Q: The target is a DUF3494 domain-containing protein from leotiomyceta.

Target sequence: MGLAKTFGVLSYTTLTSTGATVVTGSCGTCPGTAITGFPPGLCTVSTSAGGTAACNAEFACLTAYNTALSNPSTSALPSPNLGGITLPPGVYTFPTSAVTLSGTLTLNGTANPNGQFIFKITSTFASAANSKVVRINGAQACNVYFVVRSSATIGQASAMQGNVLAYASISASNAASNRGTWCALNGAVTLINNKLTAQTTCST

Starting minibinder: SREALRKRREEMKSDHTRKMDELLASLLASAASKGASSSALAALKEEYEKFKQAKLKFIDDNYDFLEEELRRRQ

Here is the predicted structure of the unmutated complex.
């Protein structure tokens, strides 16, 4: 994630929030210059609308997107739904272009606590209301990548973990949360009363 | 179709170029109005040209991939 890891959210066109969103970390957009809804939203470290910090971070997201896609797949999952399963570190593909998370995805770091969890999603990603990603046995949020070749939609009160790298846009419903970075590489990020925490602690 | 992908690629590259050029022009004007030296303005221009070129390459790489996928299906 490079320079993007200190950002909770990055967009290409606009970053928009409704309600009392809190980003623990930085917020940025590049080449767009519209960051709206802050206030009442808060970015605890900084905001960068078209500035060098945001542009460097967007470039780091683009690099992470390409690097994650370059990894050979290690397992093809049998279902488009990530809910109800426990996975070791690996590079995962799906039987469909659209992928969902309904229920709980458990990421187990036992095999390699520093291992990566990479989800290669060829179209859209959608998490259901109240869905969650949980980490066990040393799995680290900074090593989790949802690589989405279209857009990501994060459902109401969905508790996500990791880096969501979307080719197009990211939209979150009320009270959704994340530990990691959300990057929209060609579109917008739209937030509604969300709690996003940048992950700066995964390895130095 | 291959022609549709070529048109989309050029549209995305043109749009990105326009957005980056507009952003840079605004930043240069603002910095100049605040008394930035000619060397500071040149450094800013060079930095934002790097951002522009990196994304243009990304767009080309993505459409190269899509064209290859289309060829495999034909």
């Amino acid at each position: 994630m490079g320079l993007a890891k200190t950002f909770g959210v990055l967009s290409y066109t606009t970053l928009t929030s409704t309600g009392a969103t809190v980003v623990t970390g930085s917020c940025g957009t590049c080449p767009g210059t519209a960051i709206t809804g802050f206030p009442p939203g808060l970015c605890t470290v900084s905001t960068s609308a078209g500035g060098t910090a945001a542009c460097n971070a967007e470039f780091a997201c683009l690099t992470a997107y390409n690097t994650a896609l370059s990894n050979p797949s290690t397992s093809a999952l049998p279902s488009p739904n990530l809910g109800g399963i426990t996975l070791p570190p690996g590079v995962y593909t799906f039987p469909t272009s659209a992928v969902t998370l309904s229920g709980t995805l458990t990421l187990n770091g036992t095999a390699n606590p520093n291992g990566q969890f990479i989800f290669k999603i060829t179209s859209t990603f959608a998490s259901a209301a109240n869905s969650k990603v949980v980490r066990i046995n040393g799995a680290q949020a900074c090593n989790v990548y949802f690589v989405v070749r279209s857009s990501a939609t994060i459902g109401q009160a969905s508790a996500m973990q990791g880096n969501v790298l979307a080719y197009a846009s990211i939209s979150a419903s009320n009270a959704a949360s994340n530990r990691g970075t959300w990057c929209a590489l060609n579109g917008a990020v739209t937030l509604i009363n969300n709690k996003l925490t940048a992950q700066t602690t995964c390895s130095t | 179709s291959r022609e549709a992908l070529r048109k989309r690629r050029e549209e995305m590259k043109s749009d990105h170029t326009r957005k980056m050029d507009e952003l840079l022009a605004s930043l240069l004007a603002s910095a100049a109005s605040k008394g930035a030296s000619s060397s500071a303005l040149a450094a800013l221009k060079e930095e934002y040209e790097k951002f522009k070129q990196a994304k243009l390459k990304f767009i080309d790489d993505n459409y190269d991939f899509l064209e290859e996928e289309l060829r495999r299906r034909q």

A: Every structure and outcome here reflects a computer prediction of the interface, not a lab measurement.

Q: Would Y48F+K55P strengthen the binder's grip on the target?

A: No, the predicted grip is far weaker, with no reliable placement. Binder Y48 loses the hydroxyl that hydrogen-bonds to the backbone of target G50 and T52. Proline removes K55's bonds to target L185 and N186 and probably distorts the binder's second helix.

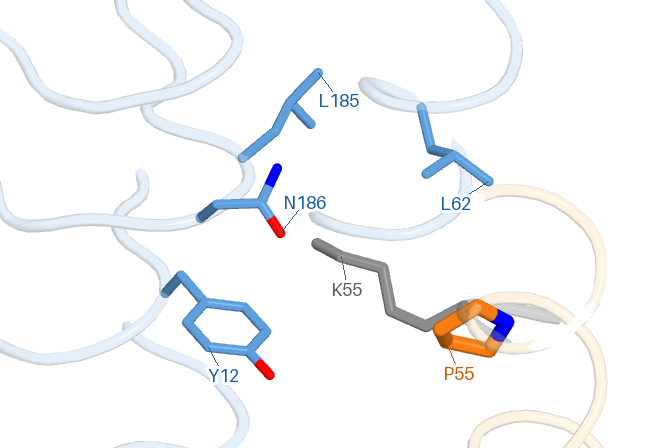
K55P overlaid on the earlier pose, with the old side chain gray, the new one orange, and target Y12, L185 and N186 blue. Dashes in these pictures mark polar contacts in a single prediction; the text counts only contacts that most of the models share.

Q: Is the N62V+F65R mutant predicted to bind more strongly?

A: No, it appears to bind far more weakly, and its position is uncertain. Valine cannot replace binder N62's hydrogen bonds to target R149 and Y167. Binder F65 lies against that R149, which another arginine might repel.

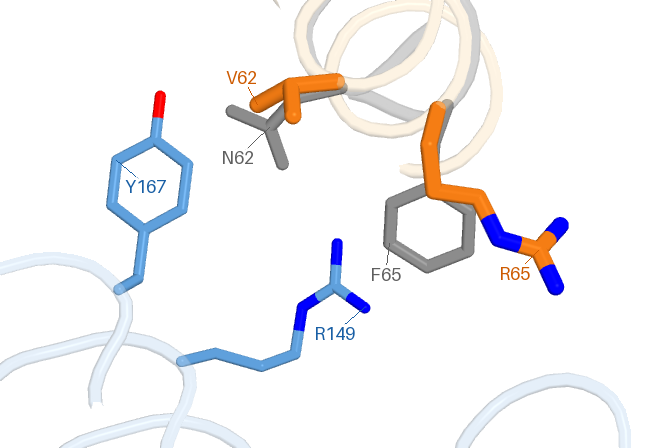
N62V+F65R overlaid on the earlier pose, beside target R149 and Y167.

Q: Does H16K leave binding intact?

A: No, it severely impairs predicted binding. Binder H16, on the first helix, rests against target Y12 and hydrogen-bonds to it. Lysine may not reproduce that fit in these surroundings, but without a dependable pose the cause is unclear.

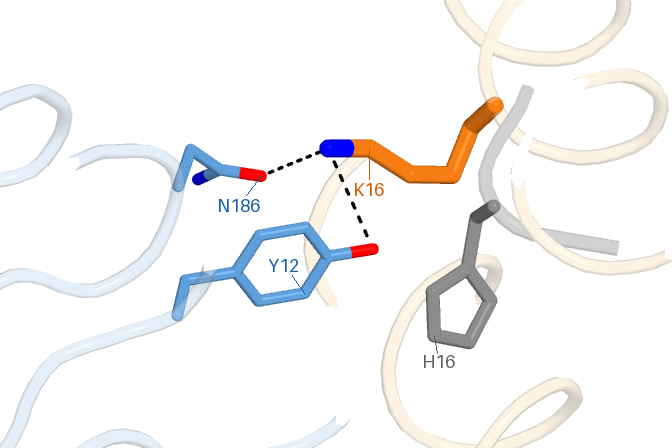
H16K beside target Y12 and N186.

Q: Would L27M+N62Q tighten the grip?

A: No, it weakens the modelled grip. Binder residue 27 only grazes target G50 either way. Binder Q62 hydrogen-bonds to target R149's backbone and side chain but loses the bond to target Y167, while binder Y48 loses its bond to target T52. Neither edit can be blamed alone.

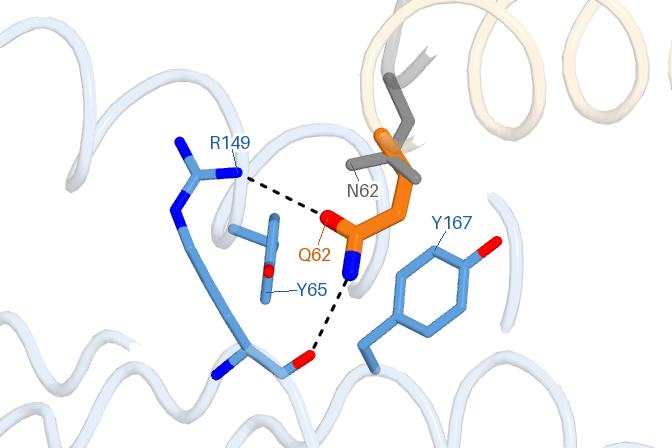
N62Q beside target Y65, R149 and Y167.

Q: Is M20W predicted to bind more strongly?

A: Yes, it appears to, and it becomes the best design so far. In the first helix, methionine touches just target P31. Tryptophan spreads across target Y12, C30, P31 and C55 and hydrogen-bonds to Y12, so its broad ring probably fills this patch better. Binder H16 gains a bond to target N186, though binder K19 leaves P31.

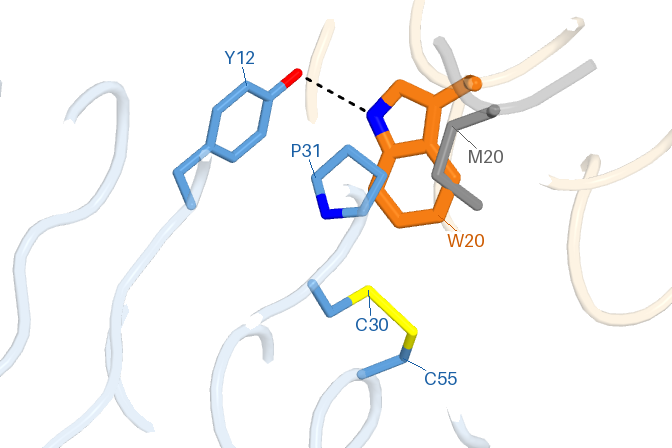
M20W beside target Y12, C30, P31 and C55.

Q: With W20 kept, does L27G+A54Y leave binding intact?

A: No, predicted binding falls sharply, and no clear pose emerges. Binder A54 sits against target F59, where tyrosine may be too bulky. Binder L27 hardly reaches the target, but glycine could loosen the first helix.

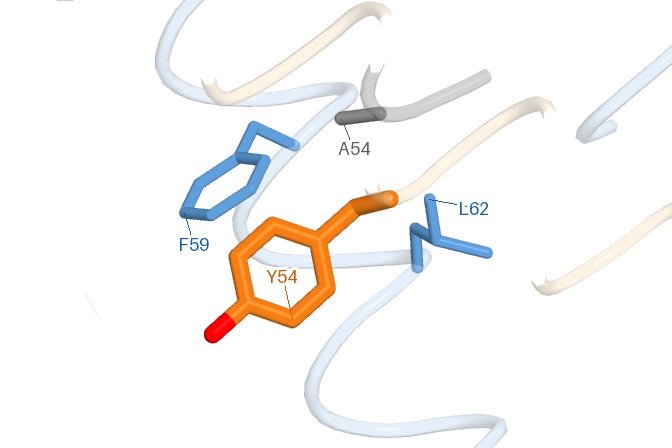
A54Y beside target F59 and L62.

Q: Would F58L+F65E strengthen the grip?

A: No, the computed grip is much weaker, with no trustworthy placement. Binder F58 nestles among target L62, Y65, N66, Y167 and L185, which leucine may not span. Glutamate could pair with target R149, but sacrifices the binder ring lying against it.

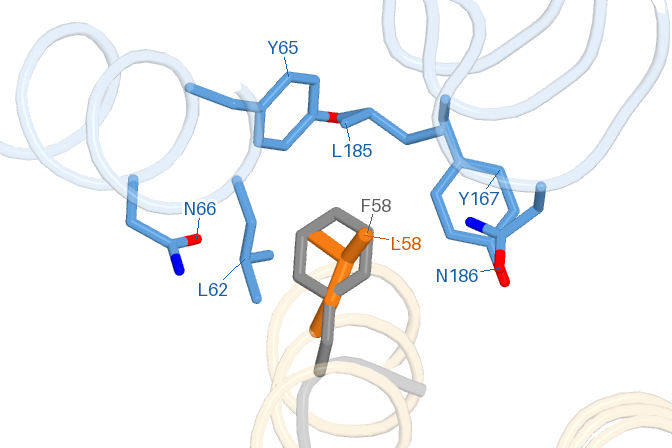
F58L among target L62, Y65, Y167 and L185.

Q: Is F58M+N62Q predicted to bind more strongly?

A: Yes, it appears stronger, and both edits join W20 in the best design so far. Flexible M58 keeps the ring's contacts except target N66. The longer Q62 again trades a hydrogen bond with target Y167 for one with target R149's backbone. Binder K55 gains a salt bridge to target E58, while binder M12 loses contacts. N62Q also appeared in a losing pair, so its own contribution is unresolved.

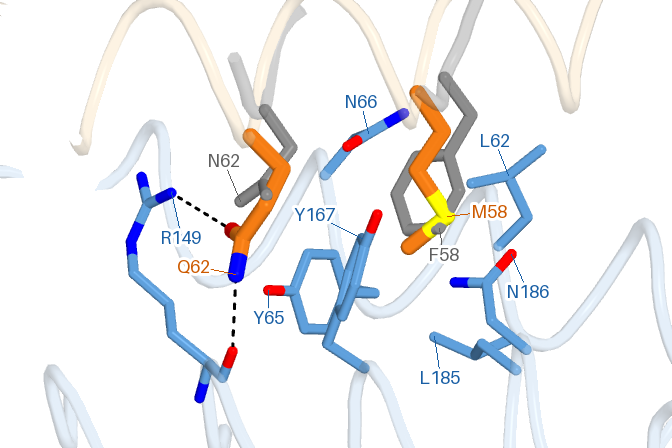
F58M+N62Q among target L62, Y65, R149, Y167 and L185.

Q: Does Q62M leave binding intact?

A: No, it greatly impairs modelled binding. Methionine still touches target R149 and Y167, but glutamine's hydrogen bonds to R149 vanish. The two are similar in size, which suggests that the amide matters.

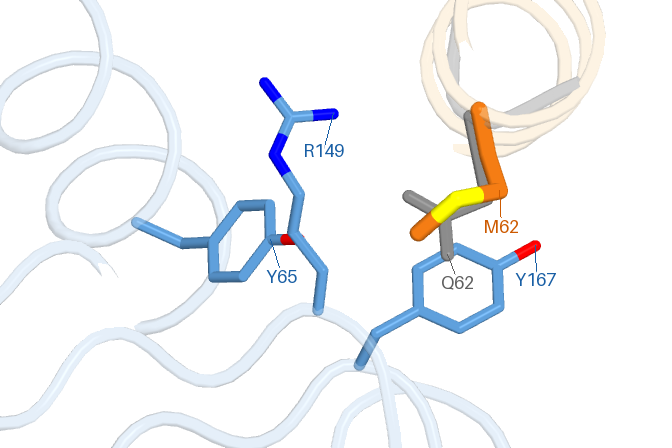
Q62M beside target Y65, R149 and Y167.

Q: Would M58L+Q62D improve the grip?

A: No, the expected grip is far weaker and the pose unresolved. Branched leucine may fit poorly where methionine meets target L62, Y167 and L185. Aspartate is shorter than glutamine and cannot donate a hydrogen bond to target R149's backbone.

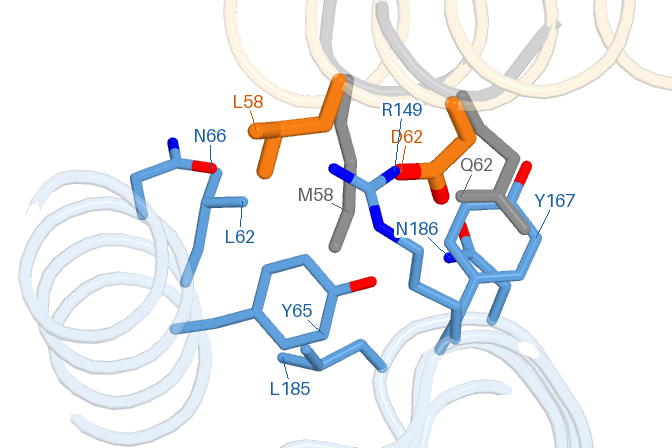
M58L+Q62D overlaid on the earlier pose, near target L62, R149, Y167 and L185.

Q: Is F65V predicted to bind more strongly?

A: No, it appears much weaker, without a convincing placement. Binder F65, late in the second helix, covers target T122 and R149. Valine is probably too short to do so, and it suits helices less well.

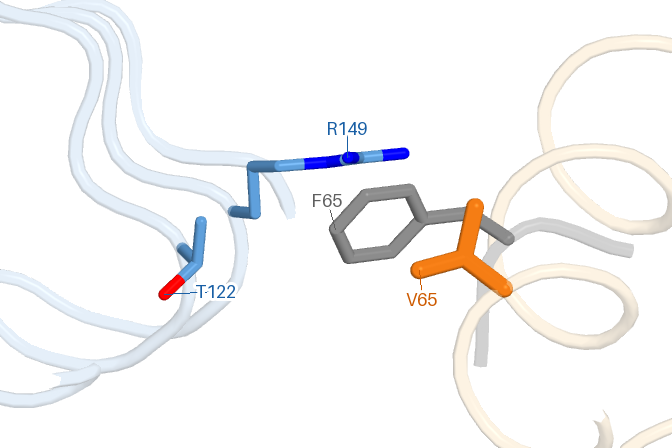
F65V beside target T122 and R149.

Q: Does Q62E preserve binding?

A: No, predicted binding suffers badly. Glutamate forms a salt bridge with target R149 but loses the bond to its backbone, and binder F65 slips off target T122. Charge pairing seems a poor substitute for an amide that both donates and accepts hydrogen bonds.

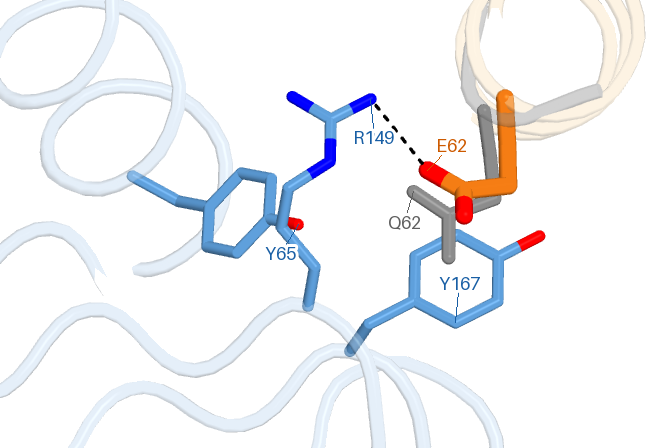
Q62E beside target Y65, R149 and Y167.

Q: Would A54D+Q62K strengthen the grip?

A: No, it greatly weakens the predicted grip, leaving the pose in doubt. Aspartate would put a charge against hydrophobic target F59, and lysine would replace the amide bonded to target R149 with a like charge. Either could be responsible.

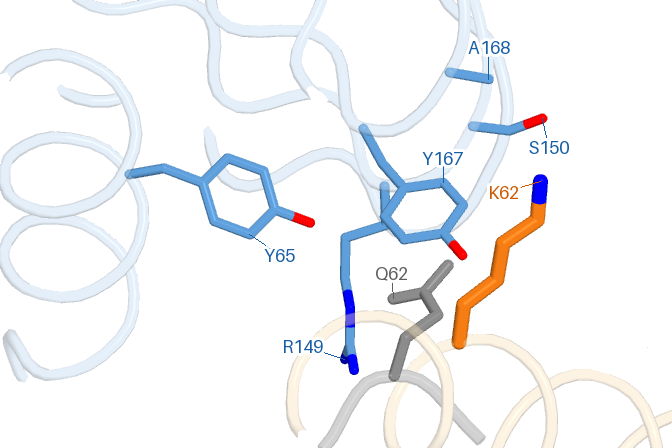
Q62K beside target Y65, R149 and Y167.

Q: Is E47R+K55Q predicted to bind more strongly?

A: Yes, it appears to, and both edits enter the best design so far. Binder residue 47 only brushes target T52 and N56, before and after. Q55 gives up the salt bridge to target E58, keeps contact with target Y12 and L185, and hydrogen-bonds to target N186. Binder A54 reaches target L62, while binder H16 loses its bond to Y12. These trades don't reveal which edit helps.

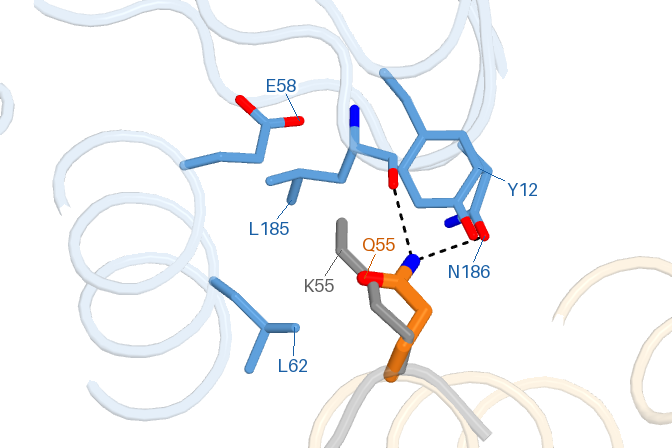
K55Q beside target Y12, E58, L185 and N186.

Q: On this design, does H16K leave binding intact?

A: Yes, and it improves predicted binding, so K16 is carried forward. Histidine here touches target Y12 but hydrogen-bonds only to target N186, whereas lysine bonds to both. Binder K19 and I59 gain contacts with target P31 and Y167 respectively, though binder Q55 loses its hydrogen bonds. The same edit badly hurt the starting design, so its value seems to depend on other binder residues, perhaps W20 or Q55.

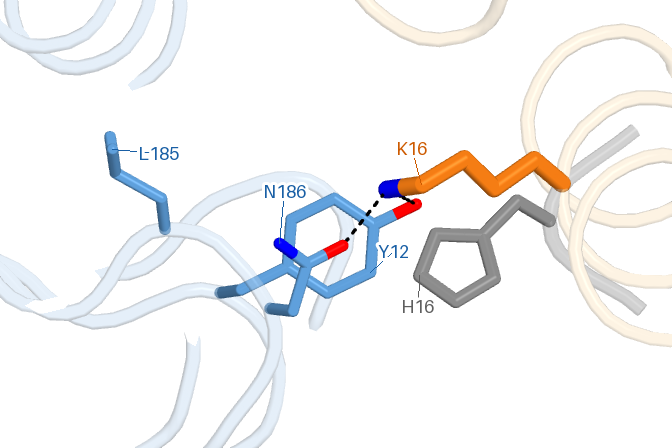
H16K beside target Y12, L185 and N186.

Q: Would M58I+Q62A tighten the grip?

A: No, the modelled grip is far weaker, with no settled pose. Alanine cannot make glutamine's bonds to target R149, and isoleucine may lack methionine's reach toward target L62, Y167 and L185.

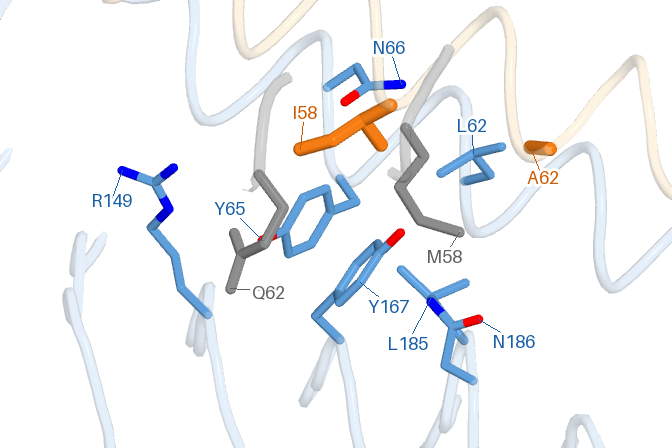
M58I+Q62A among target L62, R149, Y167 and L185.

Q: Is K16T+W20E predicted to bind more strongly?

A: No, it appears far weaker and cannot be placed reliably. Both original binder residues hydrogen-bond to target Y12. Threonine probably falls short, and glutamate offers no ring to cover target C30 and P31.

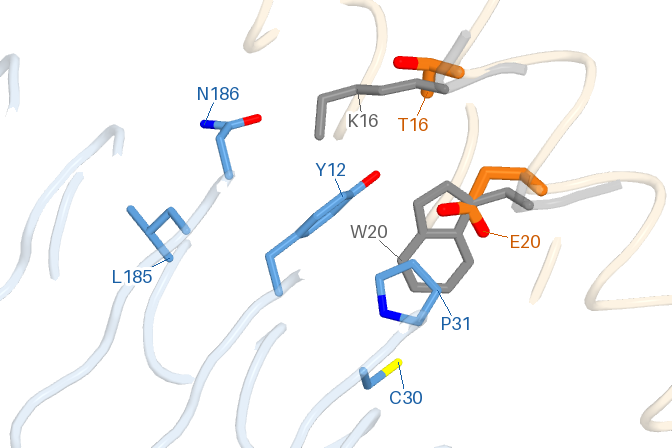
K16T+W20E overlaid on the earlier pose, near target Y12, C30, P31 and N186.

Q: Does M12N+Y63L leave binding intact?

A: No, it strongly impairs computed binding. Binder M12 and Y63 only skim target Y167, and their replacements make no lasting contact. Binder K16 loses its bond to target Y12 and binder I59 leaves Y167, although binder Q55 regains its hydrogen bonds. The direct contacts hardly explain so large a drop; these residues may brace the binder's helices.

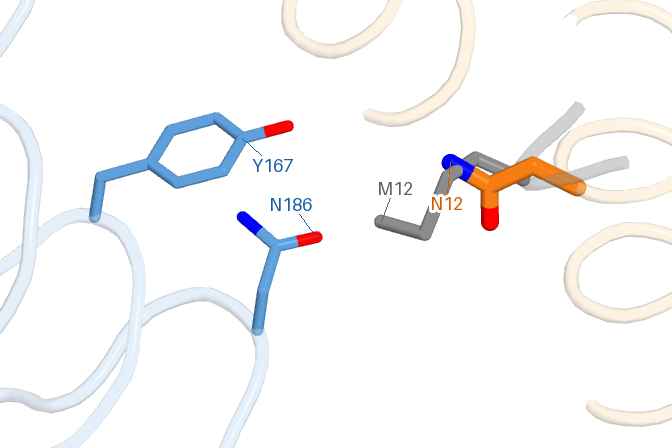
M12N beside target Y167 and N186.

Q: Which design is best overall?

A: The one carrying H16K+M20W+E47R+K55Q+F58M+N62Q, which has a confidently modelled interface and is predicted to bind far better than the start.

Its sequence: SREALRKRREEMKSDKTRKWDELLASLLASAASKGASSSALAALKERYEKFKQAQLKMIDDQYDFLEEELRRRQ

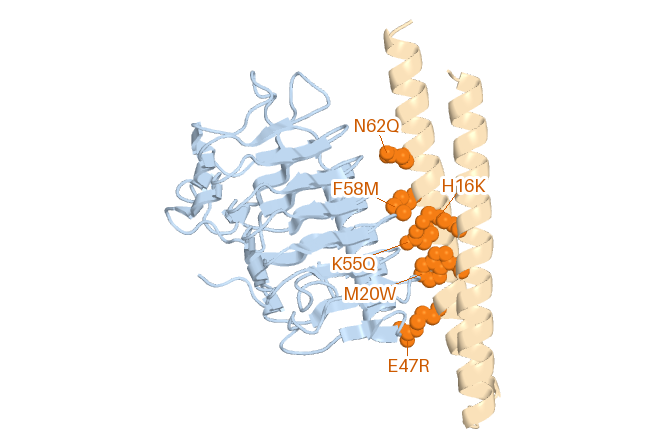
The final complex, with the target pale blue, the binder pale orange and side chains that differ from the start as orange spheres.

Q: What does this target want from a binder?

A: On the binder's first helix, the predictions favor tryptophan at 20, over target C30 and P31 and bonded to target Y12. They also favor a hydrogen-bonding residue at 16 facing target Y12 and N186, with lysine helping only once other edits were in place.

On the second helix, the favored design keeps aromatic Y48 and F51 against target C55, small A54 against target F59, and neutral Q55 beside target Y12. It has flexible, hydrophobic M58 among target L62, Y167 and L185, an amide at 62 bonding to target R149, and an aromatic ring at 65 over target T122 and R149.

The predictions disfavor losing that amide or that ring. Less certainly, since these edits came in pairs, they disfavor proline or glycine in the helices, bulk or charge at 54, leucine or isoleucine at 58, and replacing peripheral binder M12 and Y63.